Q: What are the target and the starting design?

A: The target is an antitoxin from Chromatiaceae, possibly just one domain of it, and the binder is a nanobody. Numbering runs sequentially along each chain, with no antibody scheme.

Target: MTNWHERISVDEKILVGKPAIRGTRIAVDQIMDRLADGWTTEQILSAYPRLTREDVLAAIRFVTEVFREEDYVAIDKVRA

Starting design: EVQLVESGGGLVQAGGSLRLSCVASGITLGGSMLAWYRQPPGNERDWVATIYRRHTFYADSVKGRFTVSRDNAKNTLYLQMNSLEPEDTATYYCWDPNGDIWGQGTLVTVSS

The predicted pose of the binder on its target:
Amino acid sequence: MTNWHERISVDEKILVGKPAIRGTRIAVDQIMDRLADGWTTEQILSAYPRLTREDVLAAIRFVTEVFREEDYVAIDKVRA
Amino acid sequence: EVQLVESGGGLVQAGGSLRLSCVASGITLGGSMLAWYRQPPGNERDWVATIYRRHTFYADSVKGRFTVSRDNAKNTLYLQMNSLEPEDTATYYCWDPNGDIWGQGTLVTVSS
């Protein structure tokens, strides 16, 4: 299973503090935008040659874990 | 220039609790992503927990028992460890992935 905890970092001085692939200036949301544009992983790696396949997978995992961490119970309470 | 200093380790019986601290200097914690790792005797370092803004993430082995938090005013990262097991015995490190900065570690020993 690809992990993200070693591959993502935040530097306030880079990309206005957005999460990025560690050691690069390539933001997690930039990678997600390319995927949403219909790019394959191979196309992403060609356009951002400093990335590895593991970096792309780490970006996806990170976004998924941030989304999963949100509190769905609070939403249910509001509707009641 | 960035320094991380862990403390709070010690000997505790199984089922007990400890709170570890990591005091940071040279960074602003509120915008940082920081992590706890541990190294069991004779083994490699394992990821324990990460905090990013209000989000916290945990290894499956500690989920529900450990809580990572921070106090930005004190520039300090915490790891609250509950329901400790002998398998939690390790040297615990805090880590700043930006710059690849590690603390010196603090030893936790959990006796049966």

All structures here are computed, as is every judgment that binding rises, falls or holds.

Q: How does the nanobody sit?

A: Met33 in CDR1 rests on the target's Trp4, Ile8, Val10 and Phe62. From CDR2, Tyr52 meets target Val10, Pro19 and Phe62, while Phe57 covers target Trp4, Glu65 and Val66. In CDR3, Trp95, Pro97 and Asn98 lie along the target's loops. Each candidate modifies the template, meaning the best design so far.

Q: What is expected of binder glycine 31 to phenylalanine with tryptophan 95 to serine?

A: Binding is likely much impaired. Gly31 only grazed target Val10 and Glu12, while Trp95 lay against target Glu6 and Arg22. The candidate has no reliable pose, and either added bulk in CDR1 or the missing CDR3 ring could be responsible.

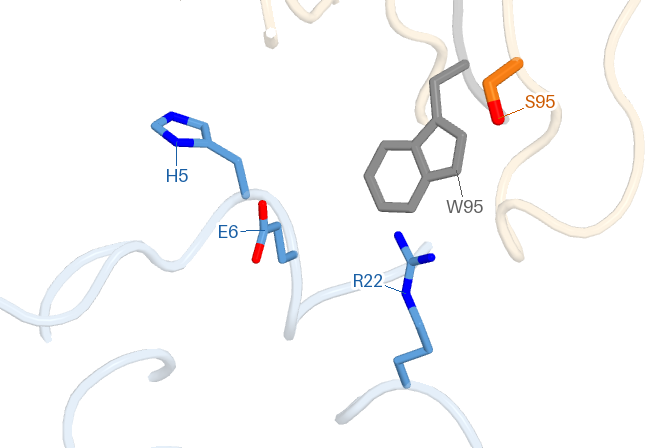
Tryptophan 95 to serine near target His5, Glu6 and Arg22, with the old side chain gray, the new one orange and target residues blue. Dashes in these pictures mark polar contacts in a single prediction; only those that persist from model to model count as bonds in the text.

Q: Is serine 32 to asparagine with tyrosine 52 to tryptophan predicted to bind better?

A: Yes, predicted better. Ser32 had no steady contact, but Asn32 hydrogen-bonds to the backbone of target Glu12. Trp52 covers the same nonpolar patch as tyrosine, with a larger ring. The binder's Met33 backbone and Asn98 gain hydrogen bonds to the target's Val10 backbone, and its Thr56 backbone gains one to target Glu69, though some packing is lost. This candidate cannot divide the credit between the replacements, and both enter the template.

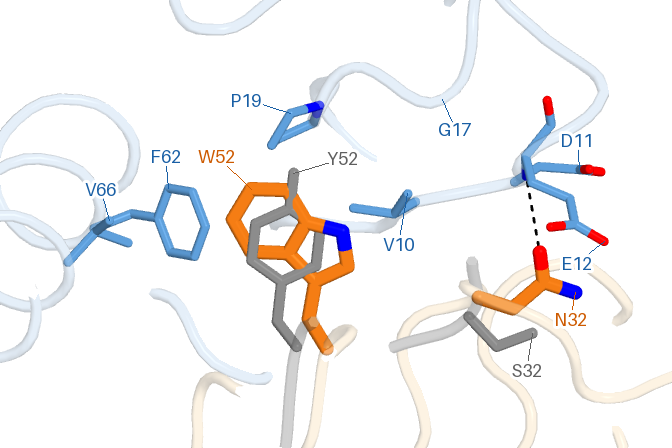
Serine 32 to asparagine and tyrosine 52 to tryptophan, with target Val10, Glu12, Pro19 and Phe62.

Q: If I introduce asparagine 32 to histidine and methionine 33 to glutamate, does binding go down?

A: Yes, it is predicted to drop sharply. No convincing complex emerges. The pair removes the amide bonded to target Glu12 and puts a charge where methionine met nonpolar side chains, and either might be costly.

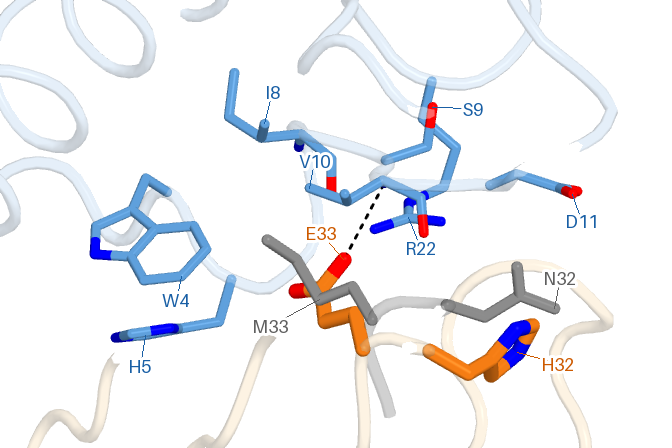
Asparagine 32 to histidine and methionine 33 to glutamate, with target Trp4, Ile8, Val10 and Asp11.

Q: Does asparagine 32 to aspartate give the target a stronger partner?

A: No, a weaker one is predicted. Aspartate has a similar shape but cannot donate the hydrogen bond to the target's Glu12 backbone, and its charge sits near target Asp11, probably causing repulsion. Binder Met33 also loses its backbone bond to target Val10.

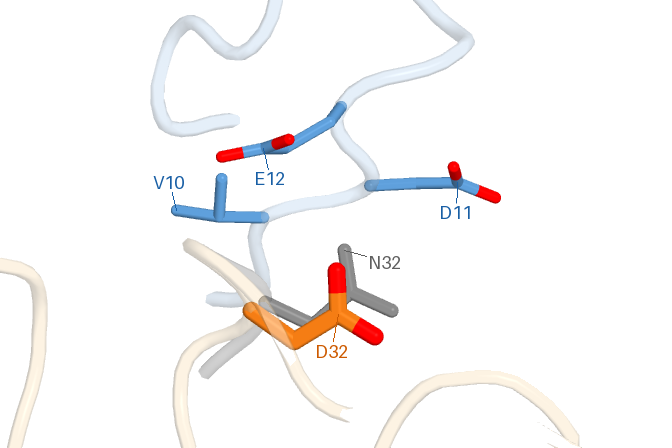
Asparagine 32 to aspartate beside target Val10, Asp11 and Glu12.

Q: What is the expected outcome of methionine 33 to arginine?

A: Binding is likely far poorer than the template's. Methionine nestled among target Trp4, Ile8, Ser9, Val10 and Phe62, and with arginine the placement becomes uncertain. That largely hydrophobic site presumably cannot accommodate a long, charged side chain.

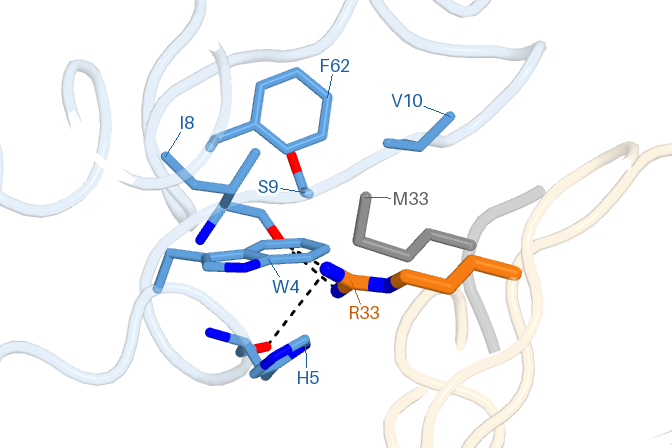
Methionine 33 to arginine among target Trp4, Ile8, Val10 and Phe62.

Q: Is glycine 31 to serine predicted to make a better binder?

A: No, predicted worse. Both residues hydrogen-bond to target Glu12 through their backbone, while binder Thr56 loses its bond to target Glu69. The local contacts don't explain the decline, though CDR1 may need glycine's flexibility.

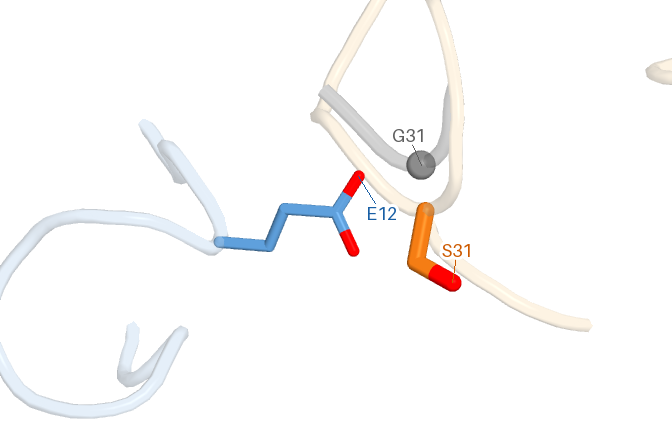
Glycine 31 to serine beside target Glu12.

Q: Does binding fall with phenylalanine 57 to methionine?

A: No, it is predicted to rise. This CDR2 position keeps target Trp4, Glu65 and Val66, and trades Phe62 for Glu69. Binder Trp52 shifts from target Pro19 to Val66, and framework Lys63 forms a salt bridge with target Glu69 as binder His55 and Thr56 lose their hydrogen bonds to it. A flexible chain may fit the target's helix better than a rigid ring. Met57 joins the template.

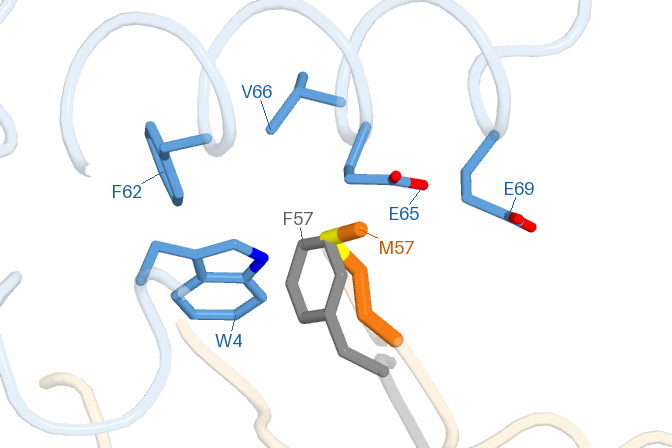
Phenylalanine 57 to methionine against target Trp4, Phe62, Glu65, Val66 and Glu69.

Q: Does methionine 57 to tyrosine make a stronger partner?

A: No, a weaker one is expected. Tyrosine touches the same target residues, but binder Lys63 loses its salt bridge, Trp52 returns from target Val66 to Pro19, and framework Trp47 leaves target Trp4. Both rings trail methionine here, suggesting that they hinder the neighbors' fit.

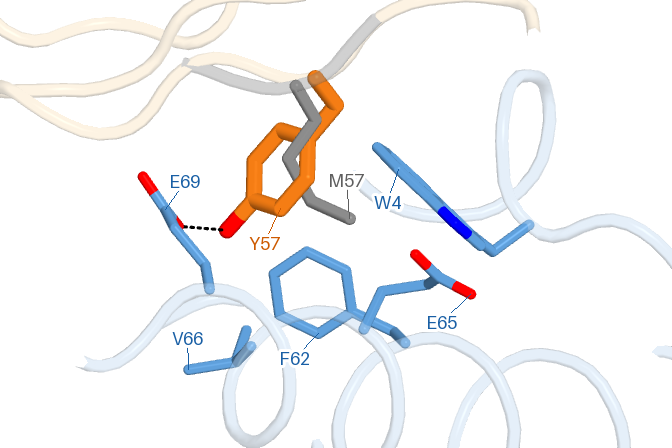
Methionine 57 to tyrosine against target Trp4, Glu65, Val66 and Glu69.

Q: How should aspartate 100 to glycine compare with the template?

A: Binding is likely much impaired. Asp100 in CDR3 only brushed target Arg22, and glycine has no lasting contact. Binder Met33 slips off target Trp4 and Ser9, and the Lys63 salt bridge goes, although binder Arg54 gains one with target Glu70. So large a loss hints that aspartate shapes the loop or complements Arg22 from a distance.

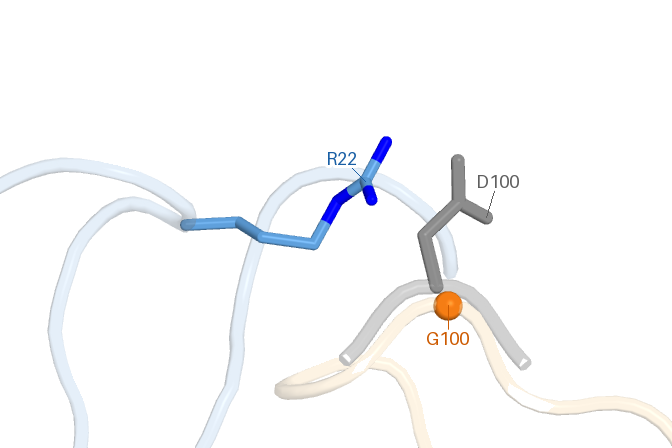
Aspartate 100 to glycine near target Arg22.

Q: Is the glycine 31 to tyrosine candidate predicted to be better?

A: No, predicted far worse. The backbone bond to target Glu12 survives, and binder Trp52 and Met57 even add contacts, so the contacts offer no explanation. A large ring may strain a loop that suits glycine.

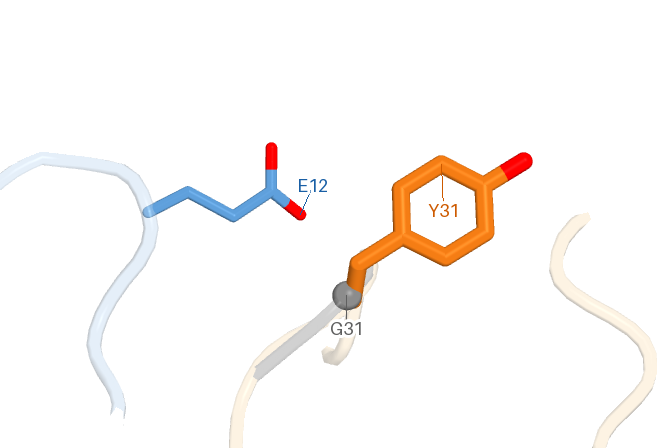
Glycine 31 to tyrosine beside target Glu12.

Q: If I combine asparagine 32 to glycine with aspartate 100 to glutamate, does binding go down?

A: Yes, the prediction is a steep drop. There is no dependable pose. Glycine removes the side chain bonded to target Glu12, and glutamate lengthens the acid near target Arg22, but their effects can't be separated.

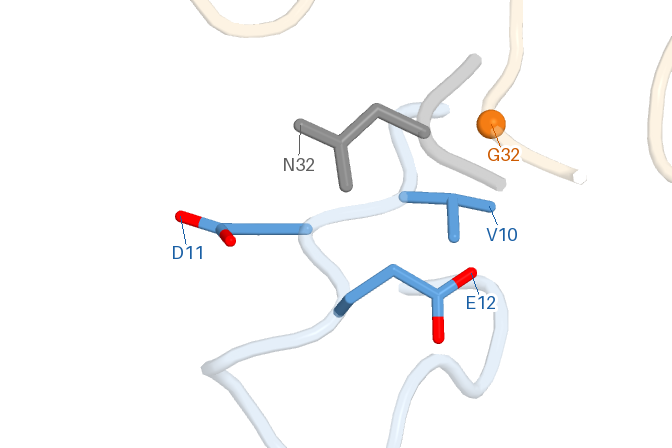
Asparagine 32 to glycine near target Val10, Asp11 and Glu12.

Q: Does glycine 30 to aspartate give the target a stronger partner?

A: No, a much weaker one is predicted. Either residue only skims target Glu12, but binder Gly31 loses its bond to that glutamate and Met33 leaves target Trp4, despite some new CDR2 packing. An acid near an acidic loop may push CDR1 out of position.

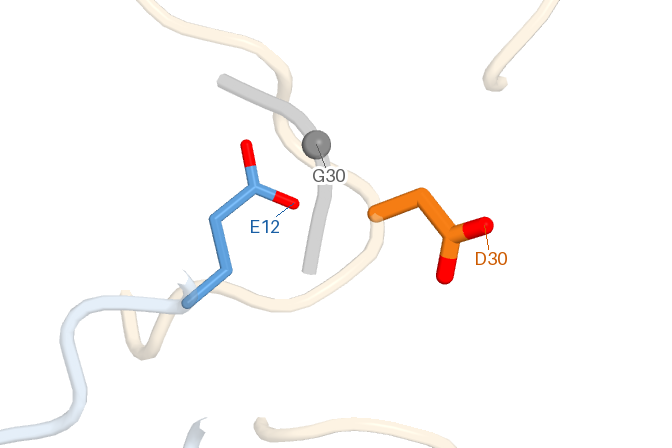
Glycine 30 to aspartate near target Glu12.

Q: What is the outlook for tryptophan 95 to aspartate?

A: Binding is likely far below the template's. The nanobody cannot be placed with confidence. Aspartate gives up the broad surface that lay on target Glu6 and Arg22 and brings like charge toward Glu6. Together with the earlier serine candidate, this suggests the ring matters.

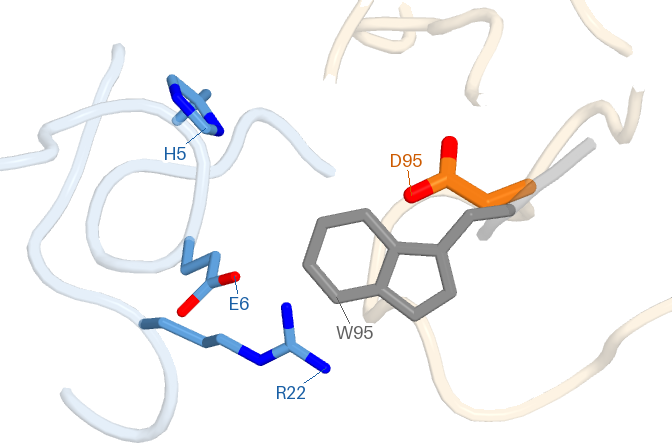
Tryptophan 95 to aspartate near target His5, Glu6 and Arg22.

Q: Is glycine 31 to valine predicted to improve on the template?

A: No, predicted worse. Valine rests against target Glu12 in place of the backbone hydrogen bond, and added packing elsewhere doesn't compensate. Serine and tyrosine kept that bond and still lost, so the shared problem may be having a side chain at all.

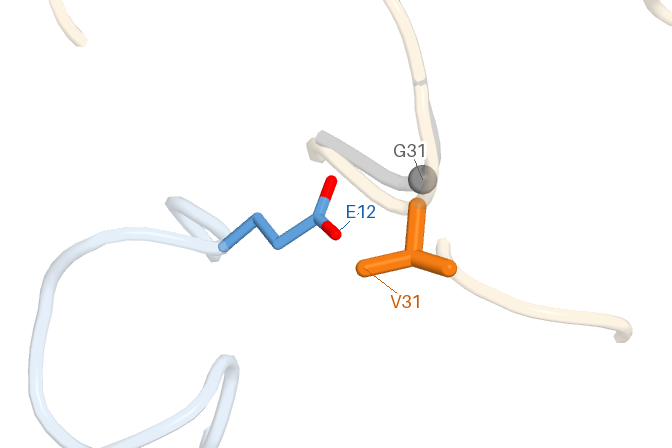
Glycine 31 to valine beside target Glu12.

Q: Does binding go down with tryptophan 52 to tyrosine?

A: Yes, it is predicted to drop. Tyrosine keeps target Val10, Phe62 and Val66 and adds Pro19, but tryptophan's broader ring probably covers this hydrophobic patch better. This reversal isolates position 52 and supports tryptophan in the present template.

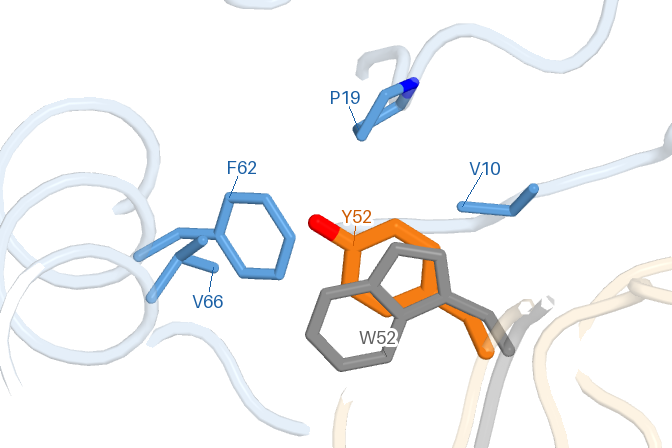
Tryptophan 52 to tyrosine against target Val10, Pro19, Phe62 and Val66.

Q: Does methionine 33 to tyrosine yield a stronger partner?

A: No, a far weaker one is expected. No credible binding arrangement is found. The space between target Trp4, Ile8, Val10 and Phe62 may take a slender, pliable chain but not a rigid ring with a hydroxyl.

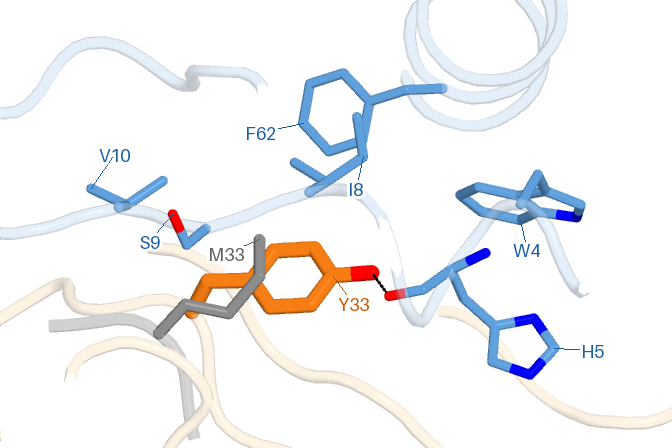
Methionine 33 to tyrosine among target Trp4, Ile8, Val10 and Phe62.

Q: What is expected from aspartate 100 to glutamine?

A: Binding is likely much impaired. The pose is unreliable, which aspartate's faint contact with target Arg22 hardly explains. Glutamine, like glycine, lacks the short acidic side chain that may hold CDR3 in shape.

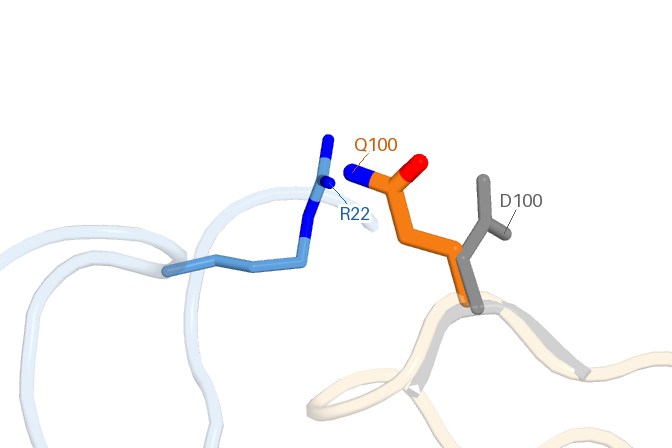
Aspartate 100 to glutamine near target Arg22.

Q: Is asparagine 98 to aspartate predicted to bind better?

A: No, predicted far worse. Asn98 in CDR3 bonded to the target's Val10 backbone and lay against its Asp11, whereas this candidate has no trustworthy pose. As at position 32, replacing a hydrogen-bond donor with an acid beside Asp11 is the probable cause.

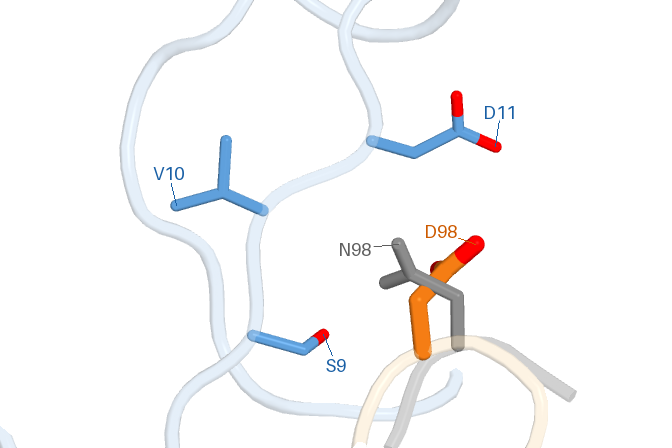
Asparagine 98 to aspartate near target Ser9, Val10 and Asp11.

Q: If I introduce asparagine 32 to serine and methionine 33 to leucine, does binding go down?

A: Yes, it is predicted to fall a long way. Serine scarcely reaches target Glu12. Leucine keeps target Val10 and Phe62 but loses Trp4, Ile8, Ser9 and the backbone bond. The binder's Lys63 salt bridge also goes, though new polar contacts form elsewhere. Both side chains may be too short, but neither can be blamed alone.

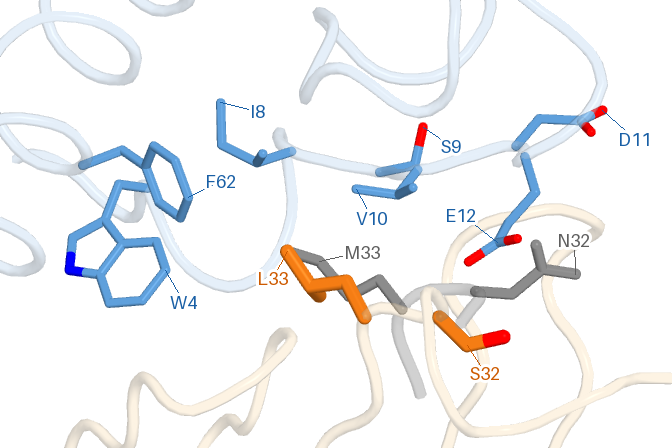
Asparagine 32 to serine and methionine 33 to leucine, with target Trp4, Ile8, Val10, Glu12 and Phe62.

Q: Which design comes out best overall?

A: The one carrying serine 32 to asparagine, tyrosine 52 to tryptophan and phenylalanine 57 to methionine. It is predicted to bind far better than the start, with moderate confidence in its interface.

Final design: EVQLVESGGGLVQAGGSLRLSCVASGITLGGNMLAWYRQPPGNERDWVATIWRRHTMYADSVKGRFTVSRDNAKNTLYLQMNSLEPEDTATYYCWDPNGDIWGQGTLVTVSS

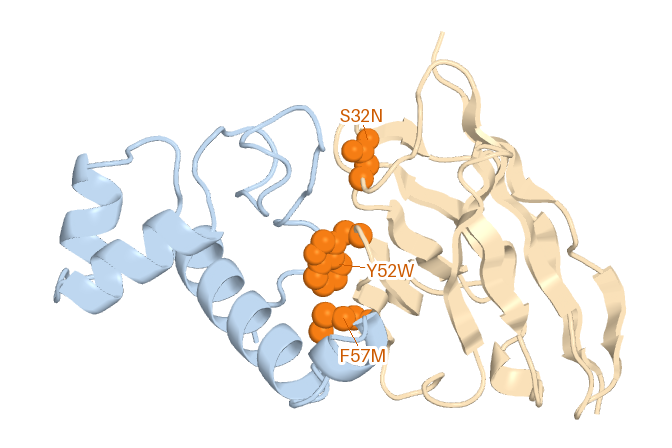
The final complex, with the target pale blue, the binder pale orange and side chains that differ from the start as orange spheres.

Q: What does this target want from a binder?

A: The predictions favor fitted nonpolar side chains over the target's Trp4, Ile8, Val10, Phe62 and Val66: flexible methionines at binder positions 33 and 57, and a broad tryptophan at 52. They also favor Trp95 against target Glu6 and Arg22, and neutral asparagines at 32 and 98 that bond to the target's backbone at Glu12 and Val10. Gly30, Gly31 and Asp100 are best kept, although their side-chain contact is minimal.

The predictions disfavor acids at binder positions 30, 32 and 98, near target Asp11 and Glu12, along with charge or a ring at 33, rings at 57, and every side chain tried at 31. Extra contacts alone do not signal better predicted binding.